Engineer: The site on this SnoaL-like domain-containing protein from Actinomycetes mixes acidic and basic side chains with a tryptophan and exposed backbone. How does a nanobody satisfy all those polar groups while covering the nonpolar surface?

The target is: MTTPSVPEPVASFIEHVNAHDEGAFLDAFVAEGVVDDWGRTFTGRAAIKTWSDKEFIGSRGTLTVEEVDVAGSTVTVVGDWRSNHANGRSRFVFDVDGDKIASMTIREG

The starting nanobody is: QVQLVESGGALVQPGGSLRLSCAASGFTSRSSFQRWYRQAPGKEREWVAGIYGSGGVTSYEDSVEGRFTISRDDARNTVYLQMNSLKPEDTAVYYCAAIATTPGPTARMYWGQGTQVTVSS

Backbone model:
Amino acid sequence: MTTPSVPEPVASFIEHVNAHDEGAFLDAFVAEGVVDDWGRTFTGRAAIKTWSDKEFIGSRGTLTVEEVDVAGSTVTVVGDWRSNHANGRSRFVFDVDGDKIASMTIREG
Amino acid sequence: QVQLVESGGALVQPGGSLRLSCAASGFTSRSSFQRWYRQAPGKEREWVAGIYGSGGVTSYEDSVEGRFTISRDDARNTVYLQMNSLKPEDTAVYYCAAIATTPGPTARMYWGQGTQVTVSS
């Protein structure tokens, strides 16, 4: 079986997203964490929450991981995203800072 | 083949209004998410407004909220940006963009050629 191995903290982050656990999702970021959604940027947990309530956690999205690449503190996950807002194979680039996520960048898969 | 064609850019006075159009072909609005971006001289391209999903959920960048309205005509595969109370700071090339899975399962971003909006007295 070829289930991609996702390193921590990204593996737990994806579990929080797929469980739609907003508190755990937000807490996974550093305090000044950044989400970059196809060139739209949200800095800090408050801004991320506002975006996520409409388009991410609030859209009840799930990520089914297909590919994982690790390069230093950068983890790239490609997978199938399904939600009430958006669908499609997408690329999620995570910059990791210790046990937290410094940024999540969403692009073409 | 996916194509996006913007129109409606013009020179207008401060306080004026414009309506931009973005005609799309090669995908259905149901399978895409459509956005307007703009790029002012010497600045990076920035998101302005978006319309998402079959329900047409809209969102706006803070500086344009209350002045700009995005809308969609699914039958014509066309998205509009109604711009009211225009300011010199709105001067930019405006780009229509779409995120679509056509062809295949991959979400991809497609761009139009841009239309110039100039707000000057």

Analyst: Every structure and every change in binding here is a prediction, not a measurement. Numbering runs sequentially along each chain, without an antibody scheme. In the binder's CDR3, P105 and A107 pair backbone to backbone with target R89, while I99, A107 and M109 gather around target W38. Binder R35 forms a salt bridge with target D37.

Engineer: With the start as our reference, is the substitution S32->D worth making?

Analyst: Not for binding; no change is expected. Neither serine nor aspartate at this CDR1 position keeps a steady hold on the target, and the reference stays.

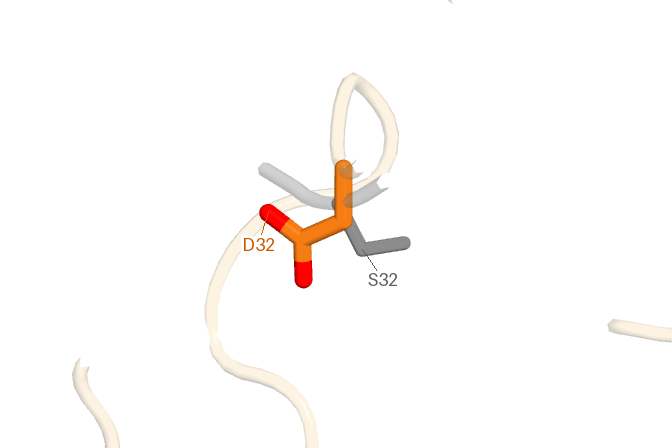
S32->D, with the old binder laid onto the new pose, the old side chain gray and the new orange; target residues, blue in close-ups, are too distant to appear. The close-ups each come from a single predicted structure, whose polar contacts are dashed; the text goes by what most predictions agree on, which may be fewer bonds.

Engineer: With A107->N and M109->F, does the binder become less sticky?

Analyst: Yes, it is predicted to. Both original CDR3 residues lie against target W38, and the variant cannot be placed reliably. Larger side chains may crowd that spot, though neither can be blamed individually.

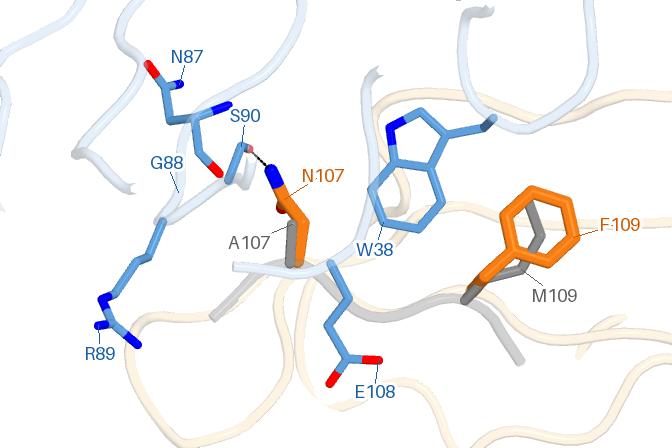
A107->N and M109->F near target W38, G88 and R89.

Engineer: Is P105->N with T106->I neutral for binding?

Analyst: Yes, it is computed to be neutral, so the reference stays. In CDR3, N105 keeps the backbone pairing and adds hydrogen bonds to target D80 and R82, while residue 106 shifts from target G109 to E108. Binder T101 also bonds to the backbone of target N87. The new polar contacts may only repay the cost of shedding water.

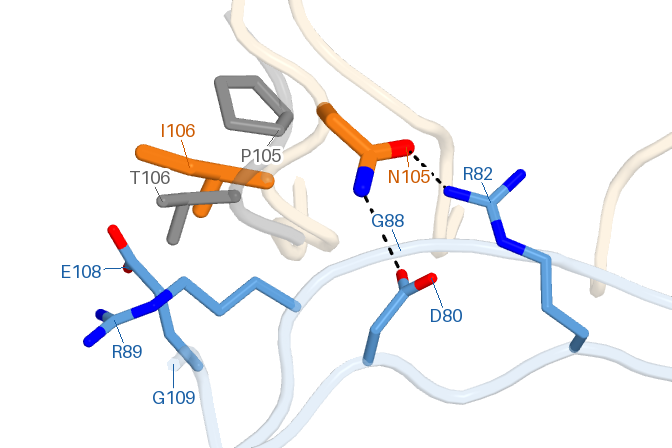
P105->N and T106->I near target D80, R82, R89 and E108.

Engineer: Judge Y52->L: does binding drop?

Analyst: No, predicted binding holds steady, and the reference is unchanged. This CDR2 tyrosine hydrogen-bonds to target R40 and rests against H85. Leucine gives up the bond but touches both target E55 and H85, apparently an even trade.

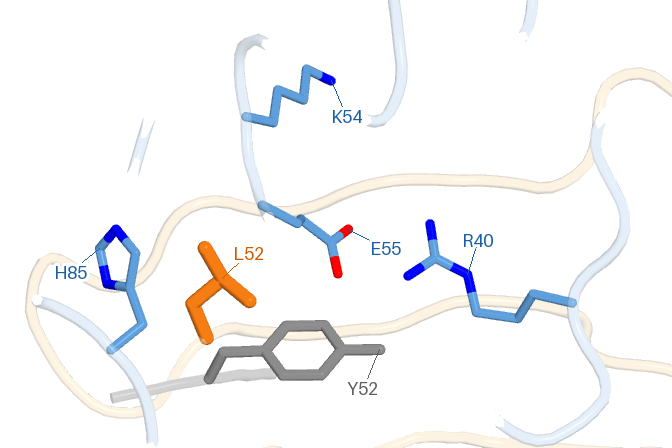
Y52->L among target R40, K54, E55 and H85.

Engineer: In which direction does Y52->N push binding?

Analyst: Nowhere, by prediction. The small polar asparagine loses the bond to target R40 and only grazes N84 and H85, which suggests the tyrosine's contacts contribute little in this background. We keep the start.

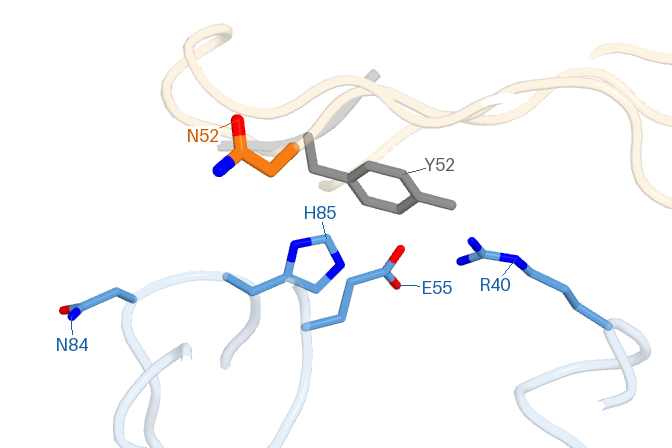
Y52->N among target R40, E55, N84 and H85.

Engineer: How about S32->D together with V57->S? Worth it?

Analyst: Probably, yes. A gain in binding is predicted, and this becomes the reference. Neither position contacts the target steadily before or after, so the contacts leave the gain unexplained. Since S32->D alone is neutral, the benefit presumably comes from the CDR2 serine or from the combination.

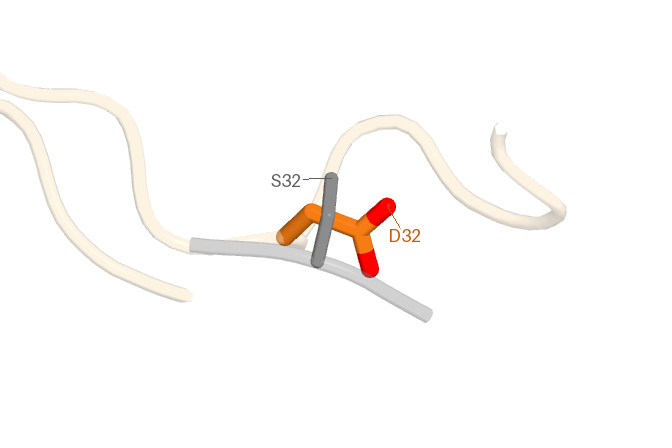
S32->D, with no target residue near enough to draw.

Engineer: Do T106->S and R108->A make the binder less sticky?

Analyst: Yes, far less in the prediction. In the reference's CDR3, T106 touches target G109, and R108 lies along target E108 in a salt bridge. The variant has no dependable binding arrangement. Losing the charge pair is a plausible cause, but this step does not separate the substitutions.

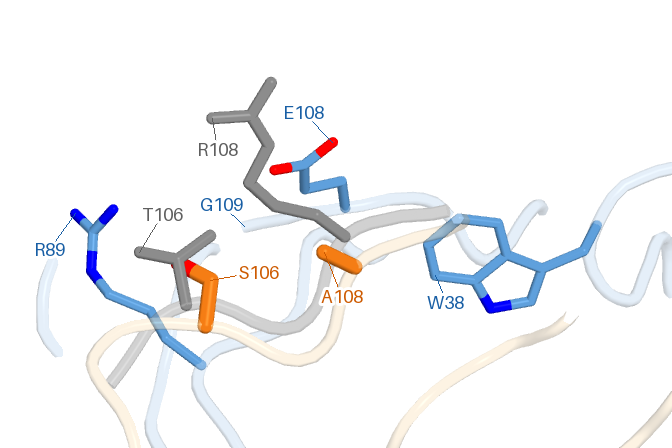
T106->S and R108->A near target W38, R89, E108 and G109.

Engineer: Is P105->G a neutral change?

Analyst: No, it is predicted to help, and it joins the reference. Glycine keeps proline's backbone bond with target R89, and binder T101 gains one to the backbone of target N87. That bond also appears in the neutral variant carrying N105, so it may not be the whole explanation. Glycine's flexibility perhaps lets CDR3 settle with less strain.

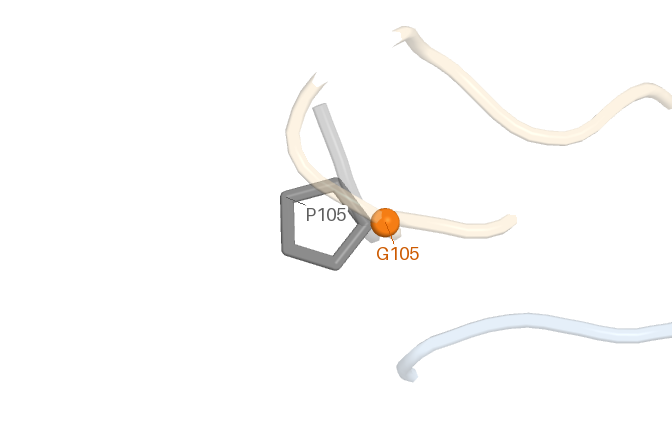
P105->G, with no target residue near enough to draw.

Engineer: Judge M109->G: does binding fall?

Analyst: Yes, modelled binding falls. The binder's new glycine makes a backbone hydrogen bond to target E108, but methionine's contact with target W38 is gone. Binder A107 leaves that ring too, although Y37 reaches it, and binder Y52 and T106 lose contacts. The flexible, nonpolar methionine seems a useful cover for the tryptophan.

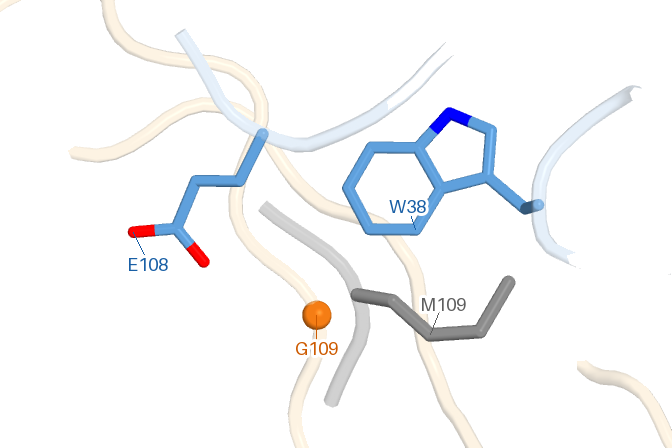
M109->G beside target W38 and E108.

Engineer: Which way do Y52->K and M109->K push binding?

Analyst: Steeply downward, by prediction. Binder Y52 lies against target E55 and M109 against target W38, whereas the variant finds no convincing placement. Lysine might seem to suit the glutamate, but target R40 and K54 are nearby, and burying a charge beside the tryptophan could be costly. Either substitution may be responsible.

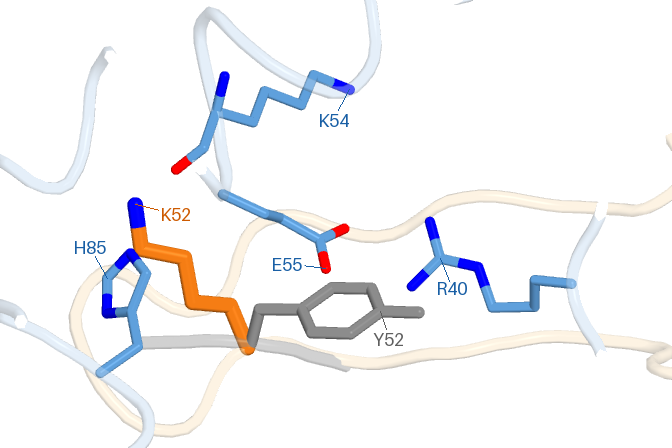
Y52->K laid onto the earlier design's pose, near target R40, K54, E55 and H85.

Engineer: Is I99->T worth considering?

Analyst: Probably not; binding is predicted to fall. Threonine lacks this CDR3 isoleucine's contact with target W38. Binder A107 also leaves the ring and Y52 leaves target E55, while binder D32 gains contact with target A86 and the N87 backbone. With so much shifting, the cause is uncertain; a polar, branched side chain may sit poorly here.

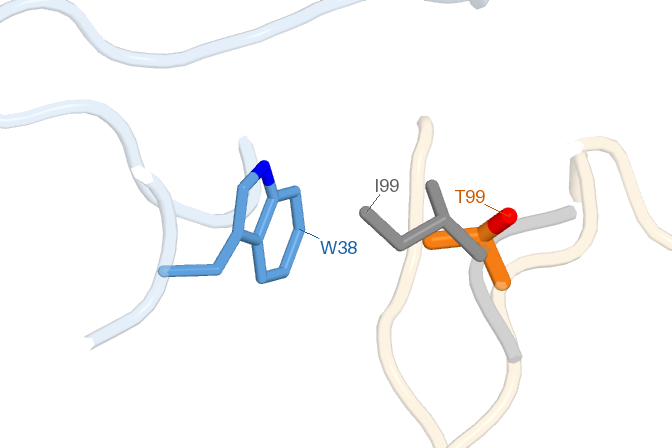
I99->T beside target W38.

Engineer: With Y52->L and I99->G, is the binder less sticky?

Analyst: No, it is predicted to be stickier, and both enter the reference. L52 adds target H85 to the contact with E55. G99 has no steady contact, and A107 leaves target W38, but binder D32 reaches target A86 and the N87 backbone, and binder R35 gains a salt bridge with target E55.

So isoleucine's contact with the tryptophan is dispensable here. Glycine may allow a better seating than threonine does, but it is never tried without the leucine, so the credit belongs to the pair.

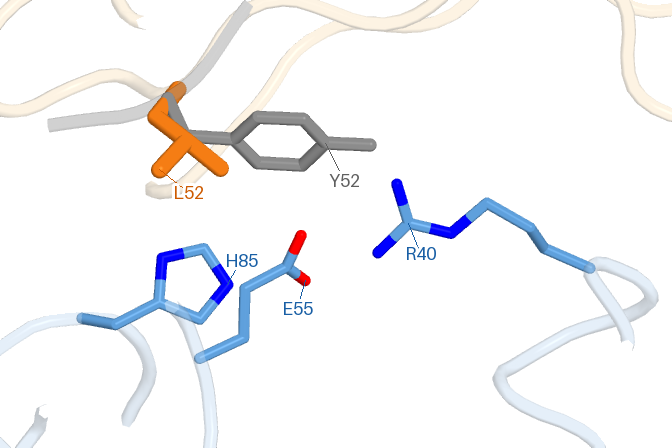
Y52->L near target R40, E55 and H85.

Engineer: Is D32->N with T106->S neutral?

Analyst: No, it is computed to be detrimental. N32 still touches target A86 but loses the bond to the N87 backbone. T106 hydrogen-bonds to target R89 and leans on E108, whereas serine only brushes G88 and R89. Binder F33 moves from target H85 to W38, which A107 also regains, apparently without making up for the losses.

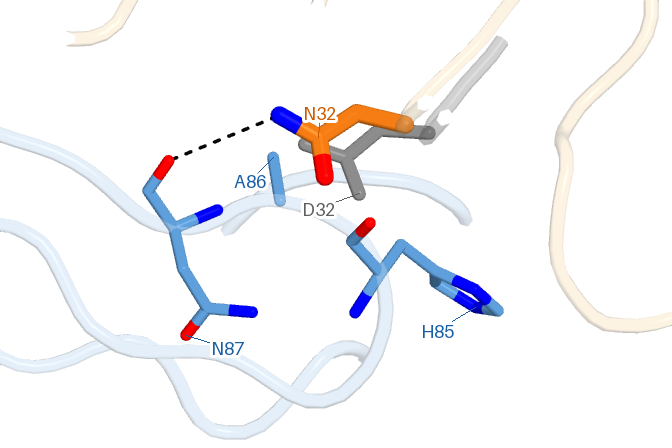
D32->N beside target H85, A86 and N87.

Engineer: Judge T101->H with G104->N: does binding drop?

Analyst: Yes, it is expected to drop. In CDR3, histidine only skims target N87, where threonine bonds to the backbone, and N104 loses glycine's faint touch on target R89. The missing hydroxyl or a less flexible loop could account for it.

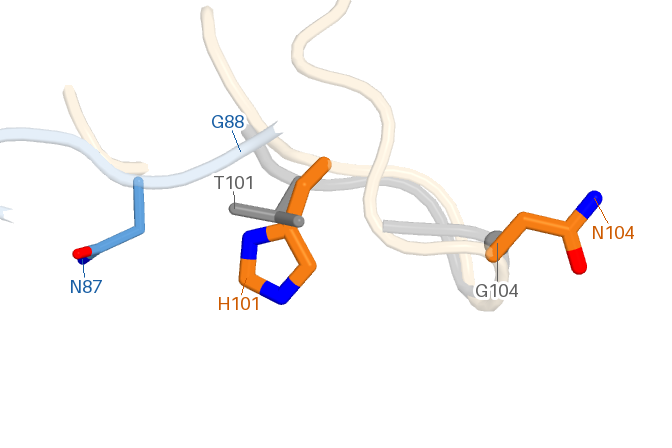
T101->H and G104->N near target N87 and G88.

Engineer: Where do A107->L and M109->W send binding?

Analyst: Far downward in the prediction. Their own contacts persist: residue 107 with target G88 and R89, and residue 109 with target W38. However, binder D32 loses its bond to target N87, and F33 leaves target H85. The added bulk may pry CDR1 away from that loop.

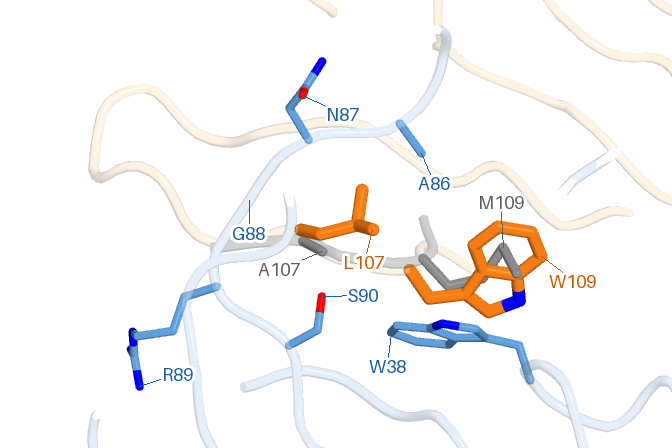
A107->L and M109->W near target W38, N87, G88 and R89.

Engineer: Would D32->L with T106->E be worthwhile?

Analyst: Probably not; a large loss of binding is predicted. Leucine still touches target A86, but its side chain cannot hydrogen-bond to N87. Glutamate hardly reaches target R89, giving up threonine's bond there and its contact with target E108, which may also repel the new charge.

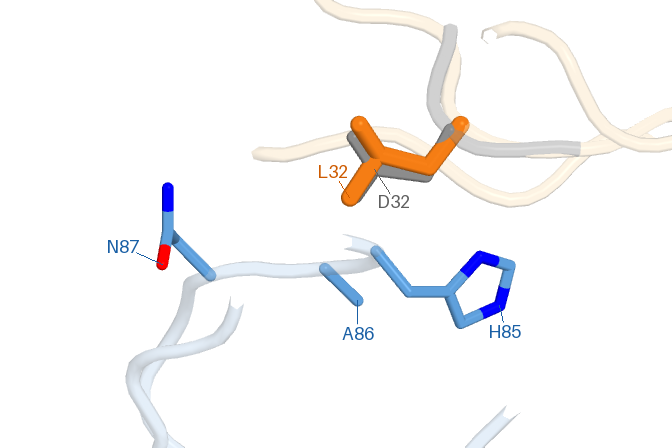
D32->L beside target H85, A86 and N87.

Engineer: Does A107->R leave the binder less sticky?

Analyst: Yes, as modelled. Arginine keeps the backbone pairing and spreads over target A86 through R89. Yet binder D32 loses its bond to target N87, and T106 slides from target E108 to G109. Touching more surface seems a poor bargain when it displaces neighbours.

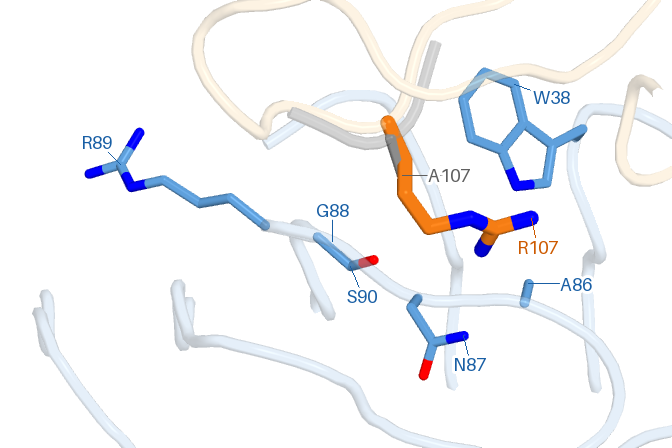
A107->R near target W38, A86, N87, G88 and R89.

Engineer: Is L52->K with T106->Y neutral for binding?

Analyst: No, it is predicted to be strongly detrimental. The reference has L52 against target E55 and H85, and T106 against target R89 and E108; the variant's placement is too uncertain to read. Lysine near basic residues or an oversized tyrosine could each be at fault.

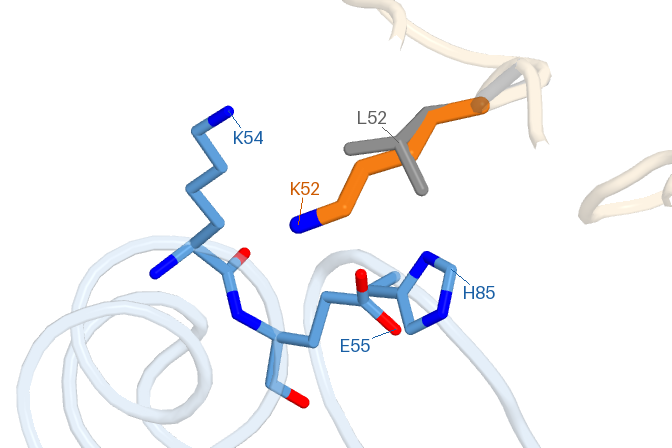
L52->K laid onto the earlier design's pose, near target K54, E55 and H85.

Engineer: Which design ranks highest overall?

Analyst: The one carrying S32->D, Y52->L, V57->S, I99->G and P105->G. Its predicted binding is far better than the start's, and its interface is modelled with confidence.

Its sequence is: QVQLVESGGALVQPGGSLRLSCAASGFTSRSDFQRWYRQAPGKEREWVAGILGSGGSTSYEDSVEGRFTISRDDARNTVYLQMNSLKPEDTAVYYCAAGATTPGGTARMYWGQGTQVTVSS

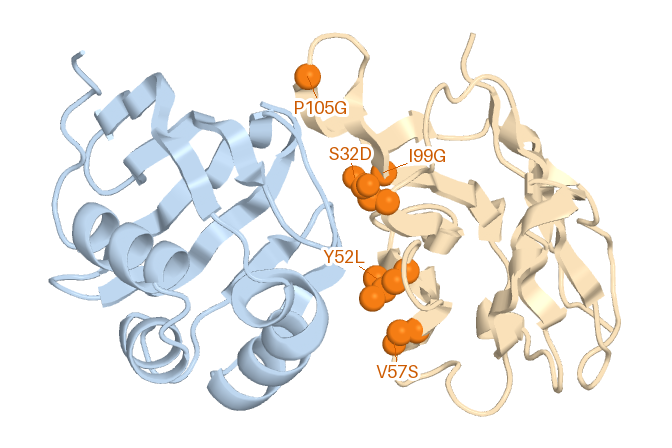
The whole final complex, with the target pale blue, the binder pale orange and side chains that differ from the start as orange spheres.

Engineer: What does this target want from a binder?

Analyst: The predictions favor a CDR3 that pairs with the backbone of target R89 through small residues, G105 and A107. Around them, binder T106 bonds to target R89, R108 pairs with target E108, and M109 covers target W38. Short hydrogen-bonding side chains, binder D32 and T101, hold the backbone of target N87.

Elsewhere in the final model, the binder's nonpolar F33 and L52 meet target H85, and binder R35 bridges to target D37 and E55. Framework Y37 bonds to the backbone of target W38, binder W47 and S59 engage target R40, and binder S57 bonds to target K54. Positions 33, 35, 37, 47 and 59 are never varied, so their preferences are untested.

The predictions disfavor bulk at binder 107, glycine at 109 and threonine at 99. From paired substitutions only, they also caution against lysine at 52, aromatic or charged residues at 109, and giving up the polar contacts of D32, T101, T106 or R108. Overall, they favor side chains that fit without disturbing the bonds to the target's backbone.